# Minibinder design against a Sphingomonadales ArsR family transcriptional regulator

Target sequence: MASSAKTIRAKVLAVVASSGEAGVIGDDVANALDLHVTQVRSRLSELVAGKKVADSKKRRKGASGRSGCVWVLPEFAPADNDNDTQDGAA

Starting binder, 69 residues: PSLKVIAADTEKGTLVAIIDGDTYPLILIEDDEIIPELNRPYKSKKEAIEAIKAANLEVPEEFLKELED

Here is the predicted structure of the unmutated complex.
């Protein structure tokens, strides 16, 4: 056992955070961590469920030639309601 | 041109360092939450090590050796 899921999630989150608004695809994270992309996708899914990482709705072609989802911190992702500032209803 | 990511478990969470040339971001993560006290890019290995000591984080010797190189 090289790393626990908790440790892998921490590394994945750190890589996404360091990328800023440009974001990273799963292949880039997998390469940086020397992990299989399927492990990275599992950890990303957990972080997305916890609202720690978000889908930027952009795609980028990776080194494998496949398009991948560009992941960002939630502050850089598009809002579901197309509202990024709202005081709420009166 | 190599990006290197190292991590160490501490009593305050998992400390992750990203080593990318001239910057050394330290990111402390507890329960999938970024802890802001150390979350900044340090400009030198020495500065990053000093921040770890100031936070009283017990990290493995191997972690510190990776930062020095």
């Amino acid at each position: 056992m090289a790393s626990s899921a908790k440790t892998i999630r921490a590394k994945v989150l750190a890589v996404v955070a360091s990328s800023g608004e440009a974001g990273v695809i799963g292949d880039d994270v997998a390469n940086a961590l020397d992990l299989h992309v399927t492990q990275v996708r599992s950890r990303l899914s957990e972080l997305v469920a916890g609202k720690k990482v978000a889908d930027s709705k952009k795609r980028r072609k990776g080194a494998s030639g496949r398009s991948g989802c560009v992941w960002v911190l939630p502050e850089f992702a598009p809002a579901d309601n197309d509202n990024d500032t709202q005081d709420g209803a009166a | 041109p190599s990006l290197k990511v190292i991590a160490a478990d501490t009593e305050k969470g998992t400390l992750v360092a990203i080593i990318d040339g001239d910057t050394y971001p330290l990111i402390l993560i507890e329960d999938d939450e970024i802890i802001p006290e150390l979350n900044r890019p340090y400009k030198s290995k020495k500065e990053a090590i000093e921040a770890i000591k100031a936070a009283n984080l017990e990290v493995p010797e191997e972690f510190l050796k990776e930062l020095e190189d």

The site was mostly helical, centred on the target's stretch from K6 to S18, with N31, A32, L33, L47 and loop residues K52 and L73 around it. The starting binder covered it with three strands, placing V5, A7, T14, V16, I18, I27 and I29 against the target. Binder loops added nonpolar contacts through L3 and I34, and salt bridges through D32 and E33.

Nothing was measured experimentally; all structures and binding effects are computational predictions.

## 1. V5Y, V16W, I29Y, D32Y

With these four mutations, binding was expected to fall far below that of the starting binder, which served as the first working design. No reliable pose emerged. Binder V16 and I29 had rested on target A10 and A14, where the helix surface may leave little room for aromatic rings. D32Y also removed the charge that paired with target R9.

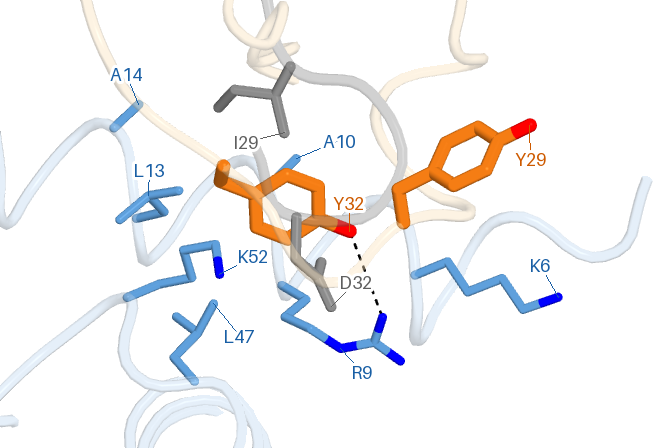
Binder D32Y and I29Y near target R9, A10, L13 and A14, with old side chains gray, new ones orange and target residues blue. In every panel, a dashed line is a polar contact in that particular model; some don't hold up in repeat predictions, and the text doesn't count them.

## 2. L3E, V5A, V16L, E33R

This design was predicted to underperform the working design by a wide margin, and it could not be placed with confidence. L3E put a charge where leucine had met target A32, V5A shortened a contact with target K11 and L33, and V16L reshaped the middle strand's surface. E33R set a positive residue opposite target K52. Any of these could have contributed.

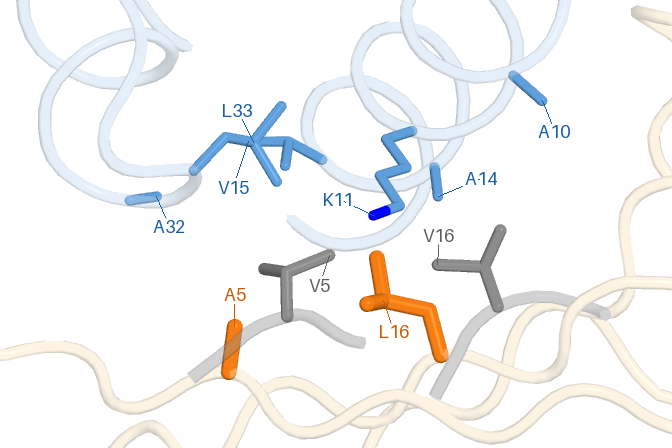
Binder V16L and V5A near target A10, K11, A14 and L33.

## 3. L3E, A7I, D32E, E33D

Relative to the working design, these mutations greatly weakened the modelled association. The complex was again poorly defined. Both acidic loop positions kept their charge but changed their reach toward target R9 and K52. L3E replaced a nonpolar contact, and A7I added bulk against target K11.

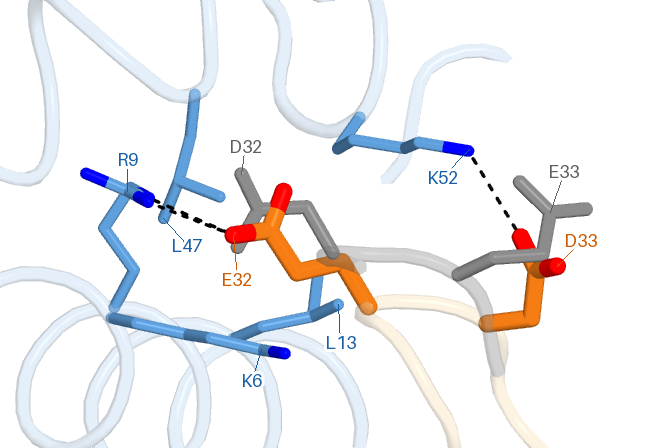
Binder D32E and E33D near target R9, L47 and K52.

## 4. V16T, I29L, D32Q, E33R

With this set included, the binder was expected to trail the working design badly. No dependable pose was found. Glutamine and arginine could not preserve the salt bridges to target R9 and K52, while V16T brought a hydroxyl to the nonpolar patch at target A10 and A14.

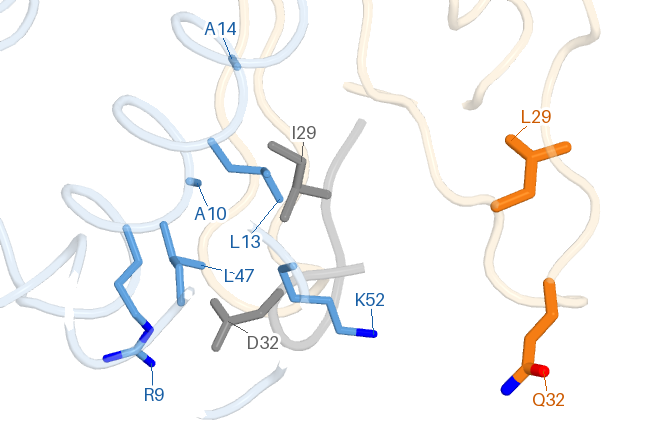
Binder I29L and D32Q, with the variant laid onto the earlier pose, near target R9, A10 and L13.

## 5. A7L, V16F, I29L, I34Q

The prediction for this design was sharply reduced binding. The binder adopted a different pose, with F16 on target K6, T7 and A10 and L7 only grazing target T7. Binder positions 29 and 34, which had both covered target L13, lost steady contact. The larger residues at 7 and 16 may have pushed the sheet out of place.

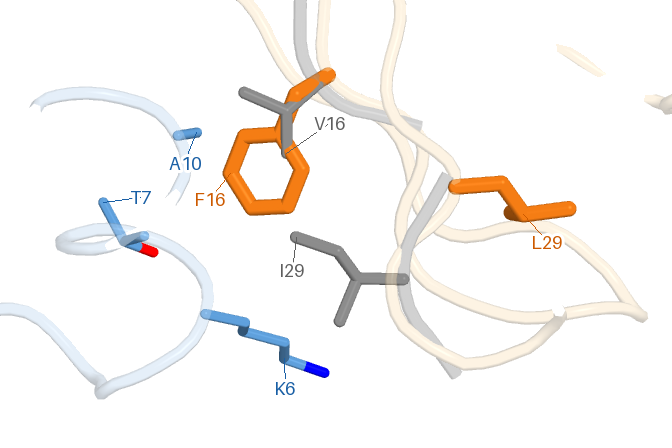
Binder V16F and I29L, with the old binder laid onto the new pose, near target K6, T7 and A10.

## 6. P1S, L3M, D9E, E66Q

The binder carrying these mutations outperformed the working design in predicted binding and replaced it. Binder D9 had only brushed target T7, whereas E9, one methylene longer, formed a salt bridge with target K6. M3 kept the contact with target A32, S1 lightly touched target N31 and A32, and Q66 made no steady contact. The new salt bridge was a plausible cause, though it was not tested alone.

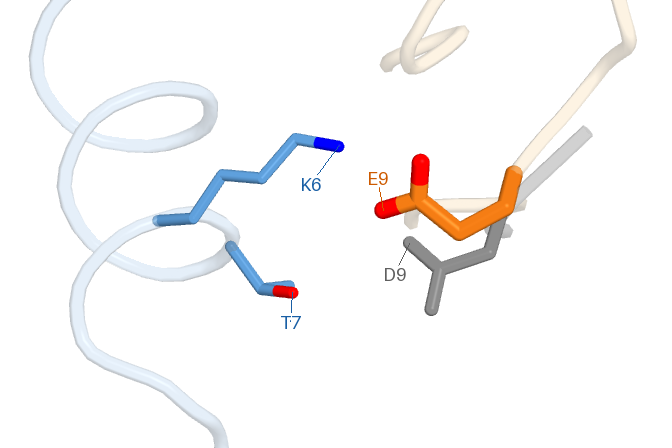
Binder D9E near target K6 and T7.

## 7. V16F, D32Y

Once these two aromatics were introduced, binding was expected to drop steeply from the working design. Binder F16 still met target A10, K11 and A14, but Y32 lay on target R9 and A10, without the salt bridge or the contact with target L47. Binder V5, A7 and T14 lost contacts at target K11 and A10, while I18, P25 and I27 gained them at target A17 and S18. This suggested that the sheet had tilted to accommodate the rings.

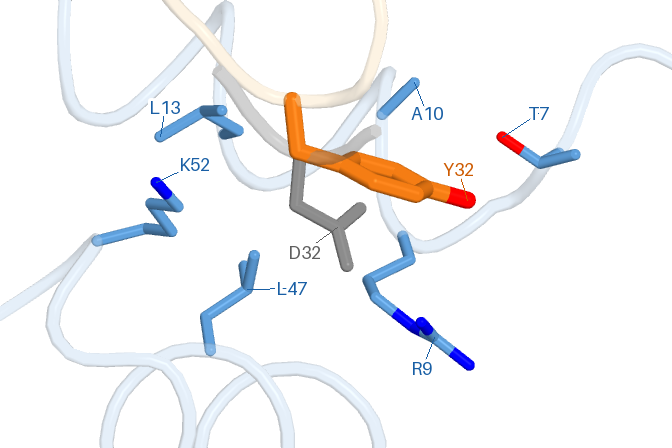
Binder D32Y near target R9, A10 and L47.

## 8. S1M, D31G, E33D, E62D

This variant was computed to underperform the working design. Binder D33 kept the salt bridge to target K52, which D32 now also touched, while M1 lost serine's light contact with target N31 and A32. Binder positions 31 and 62 stayed off the target. These small differences did not clearly explain the decline, although glycine may have loosened the loop.

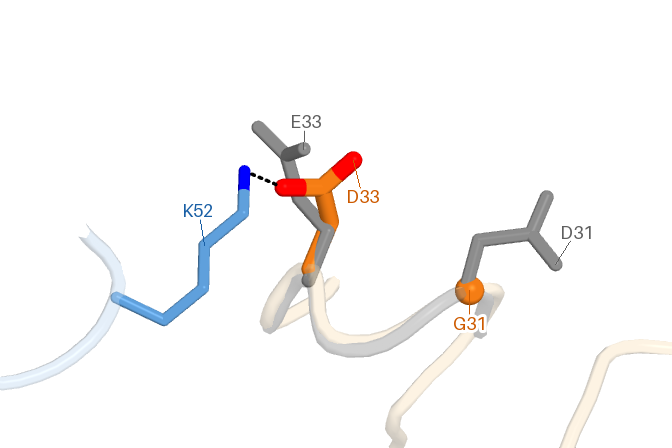
Binder E33D and D31G near target K52.

## 9. V5I, I29T, D32S, E33I

Compared with the working design, this combination severely weakened the predicted association. It yielded no trustworthy pose. The binder lost the acids that had paired with target R9 and K52, and I29T placed a smaller, polar residue where isoleucine had covered target A10, L13 and A14. V5I added bulk beside target K11 and L33.

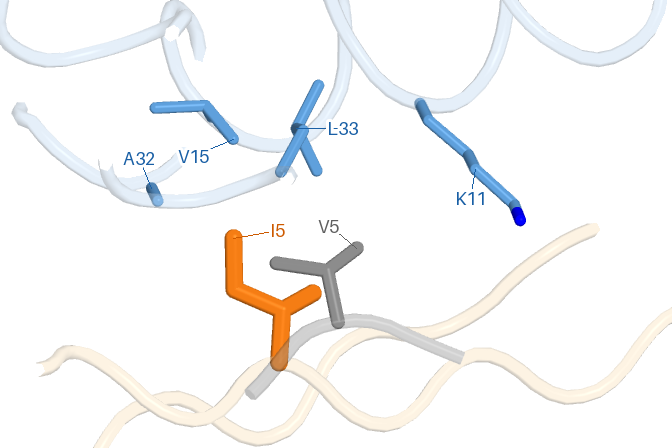
Binder V5I near target K11, V15, A32 and L33.

## 10. S1M, P25S, I29L, I34P

With these mutations present, the binder was expected to fall short of the working design. Binder L29 held target A10 and L13 but not A14, and P34 gave up isoleucine's packing on target L13 and L73. M1 and S25 also lost faint contacts. Thinner nonpolar coverage around target L13 probably contributed.

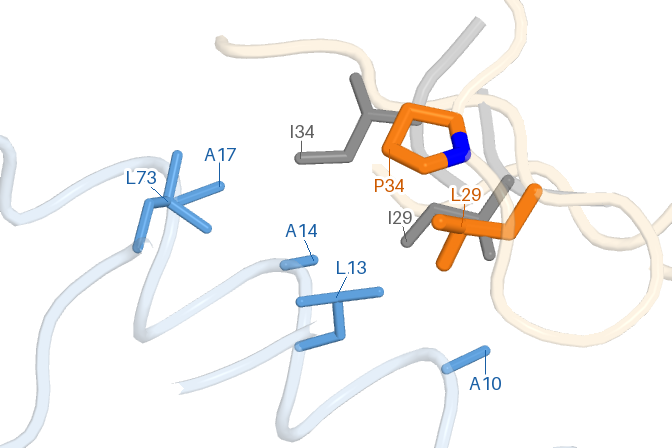
Binder I29L and I34P near target A10, L13, A14 and L73.

## 11. V5I, E9M

The predicted effect of this pair was reduced binding. Binder M9, being uncharged, lost the salt bridge to target K6 and only skimmed T7. Binder I5 kept target L33 but traded K11 for A32, which binder M3 no longer reached. Binder V16 and I18 also lost target K11 and V15, respectively, so even one extra carbon may have disturbed neighbouring packing.

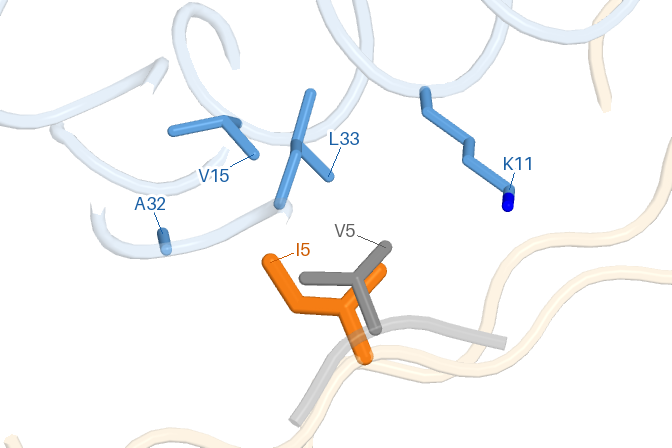
Binder V5I near target K11, V15, A32 and L33.

## 12. A7L, V16Y, D32F, I34V

The binder with these mutations fell far behind the working design in modelled binding. Binder F32 spread across target K6, R9, A10 and L13, but the salt bridges to target R9 and K6 were both gone. Y16 kept valine's partners, L7 scarcely reached target K11, and V34 exchanged target L73 for A17. Binder T14 and I18 lost contacts too. Broader aromatic packing apparently could not make up for these losses.

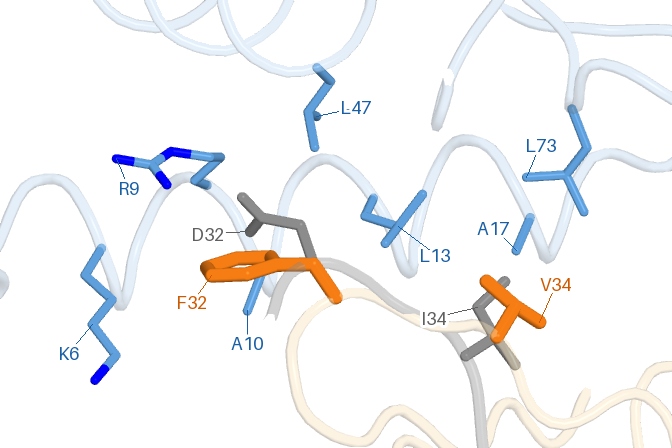
Binder D32F and I34V near target K6, R9, L13, A17 and L73.

## 13. S1M, D32E

With these two mutations, binding was expected to decrease relative to the working design. Binder E32 retained the salt bridge to target R9 and the contact with L47, and also reached K52. However, binder E9 lost its pairing with target K6, and M1 made no steady contact. The longer acid may have shifted the binder, but S1M could also have been responsible.

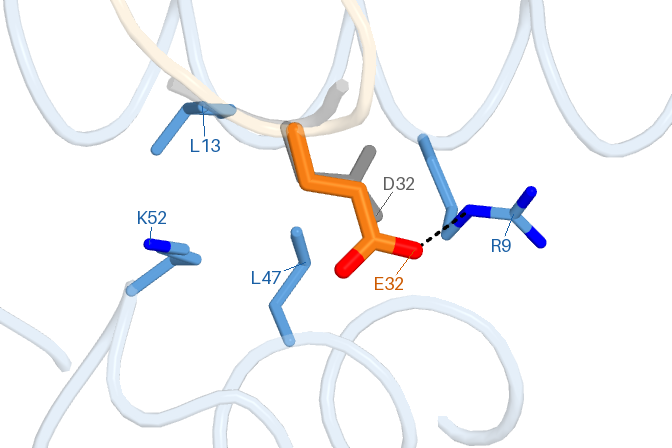
Binder D32E near target R9, L47 and K52.

## 14. P41S, E68L

This design was predicted to outperform the working design, and both mutations were carried forward. Neither binder position 41, in the fourth strand, nor 68, in the second helix, held a target contact before or after. Binder P25 settled more firmly on target S18. The contacts did not otherwise explain the gain, which may have come through the binder's own fold.

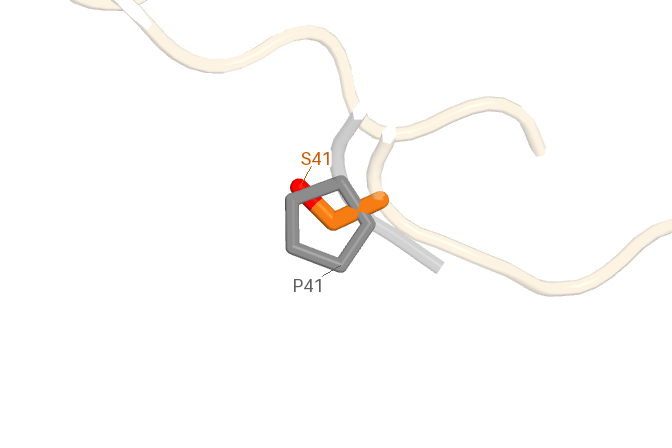
Binder P41S, with no target residue close enough to draw.

## 15. A7W, E9Y, I18Y, E33Y

Against the working design, these mutations greatly weakened the computed association. No convincing pose remained. A7W and I18Y put large rings where aliphatic residues had met target K11, A14 and V15, probably crowding the helix. The other tyrosines removed the acids paired with target K6 and K52, one of which, E9, had also hydrogen-bonded to target T7.

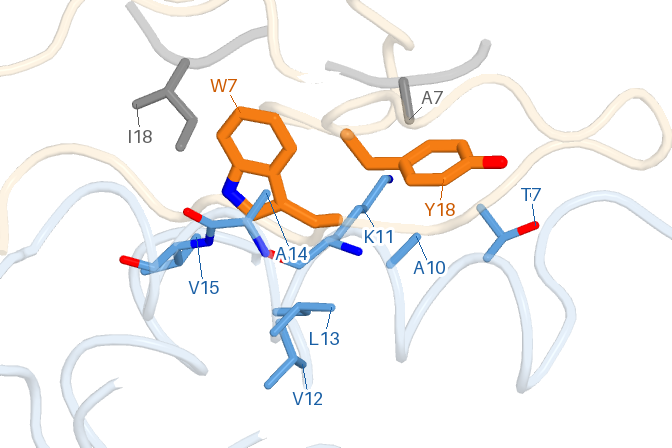
Binder I18Y and A7W, with the variant laid onto the earlier pose, near target K11, A14 and V15.

## 16. E11K, I18V, P25L, E33I

With this set included, the binder was expected to outbind the working design, and it became the new one. Binder V18 kept target A14 but released V15, L25 took over proline's contact with target S18, and K11 of the binder made no steady contact. I33 gave up the salt bridge to target K52, showing that this pairing was dispensable here. Binder E9 also lost its hydrogen bond, and I29 its contact with target A14. The contacts offered no clear reason for the gain.

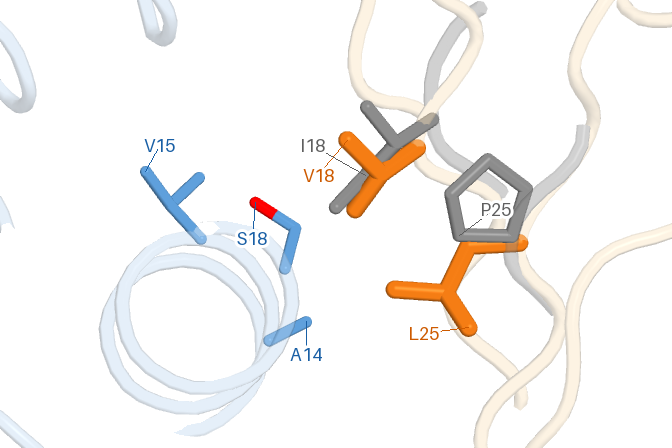
Binder I18V and P25L near target A14, V15 and S18.

## 17. I29T, D32T

The prediction for these two threonines was a large loss of binding relative to the working design. The binder had no well-defined pose. Threonine offered less nonpolar surface than I29 had presented to target A10 and L13, and no charge to replace D32 against target R9. The two effects could not be separated.

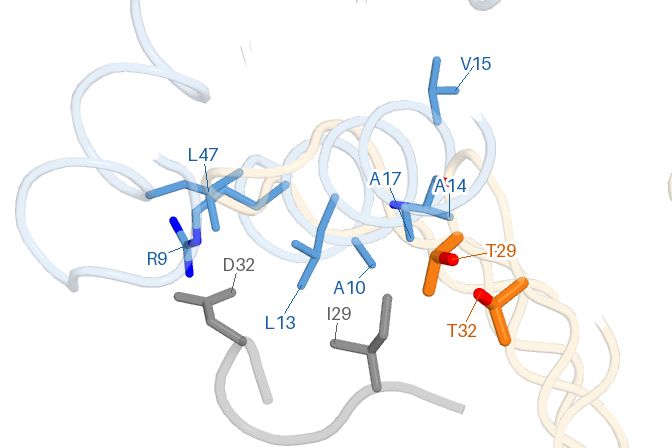
Binder I29T and D32T, with the variant laid onto the earlier pose, near target R9, A10, L13 and L47.

## The resulting binder

Design 16 was the best overall, with a confidently modelled interface and predicted binding far better than the starting binder's. It combined P1S, L3M, D9E, E11K, I18V, P25L, E33I, P41S, E66Q and E68L.

Final sequence: SSMKVIAAETKKGTLVAVIDGDTYLLILIEDDIIIPELNRSYKSKKEAIEAIKAANLEVPEEFLKQLLD

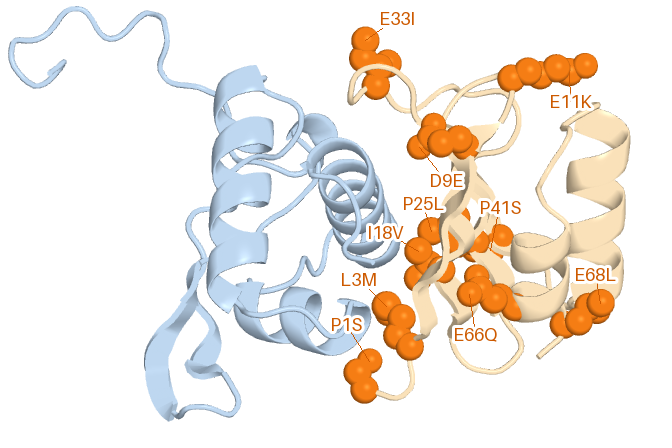
The final complex, with the target pale blue, the binder pale orange and side chains that differ from the start as orange spheres.

## What the predictions favor

The predictions favored a sheet of compact, mostly aliphatic side chains against the target helix. Binder V16 covered target A10, K11 and A14, with V5 and A7 on K11, T14 on A10, V18 and I27 on A14, and I29 on A10 and L13. At the edges, binder M3 met target V15 and A32, L25 met S18, and I34 covered L13 and L73. Every design that altered binder position 5, 7, 16, 29 or 34 did worse, though always with other mutations present.

Two binder acids were also favored: aspartate at 32 for target R9, and glutamate at 9, long enough to reach target K6. No design replacing D32 improved, even with glutamate, whereas the acid at 33 could be given up. The predictions argued against aromatic rings on the binding face, polar or charged residues at its nonpolar positions, and loss of either favored salt bridge.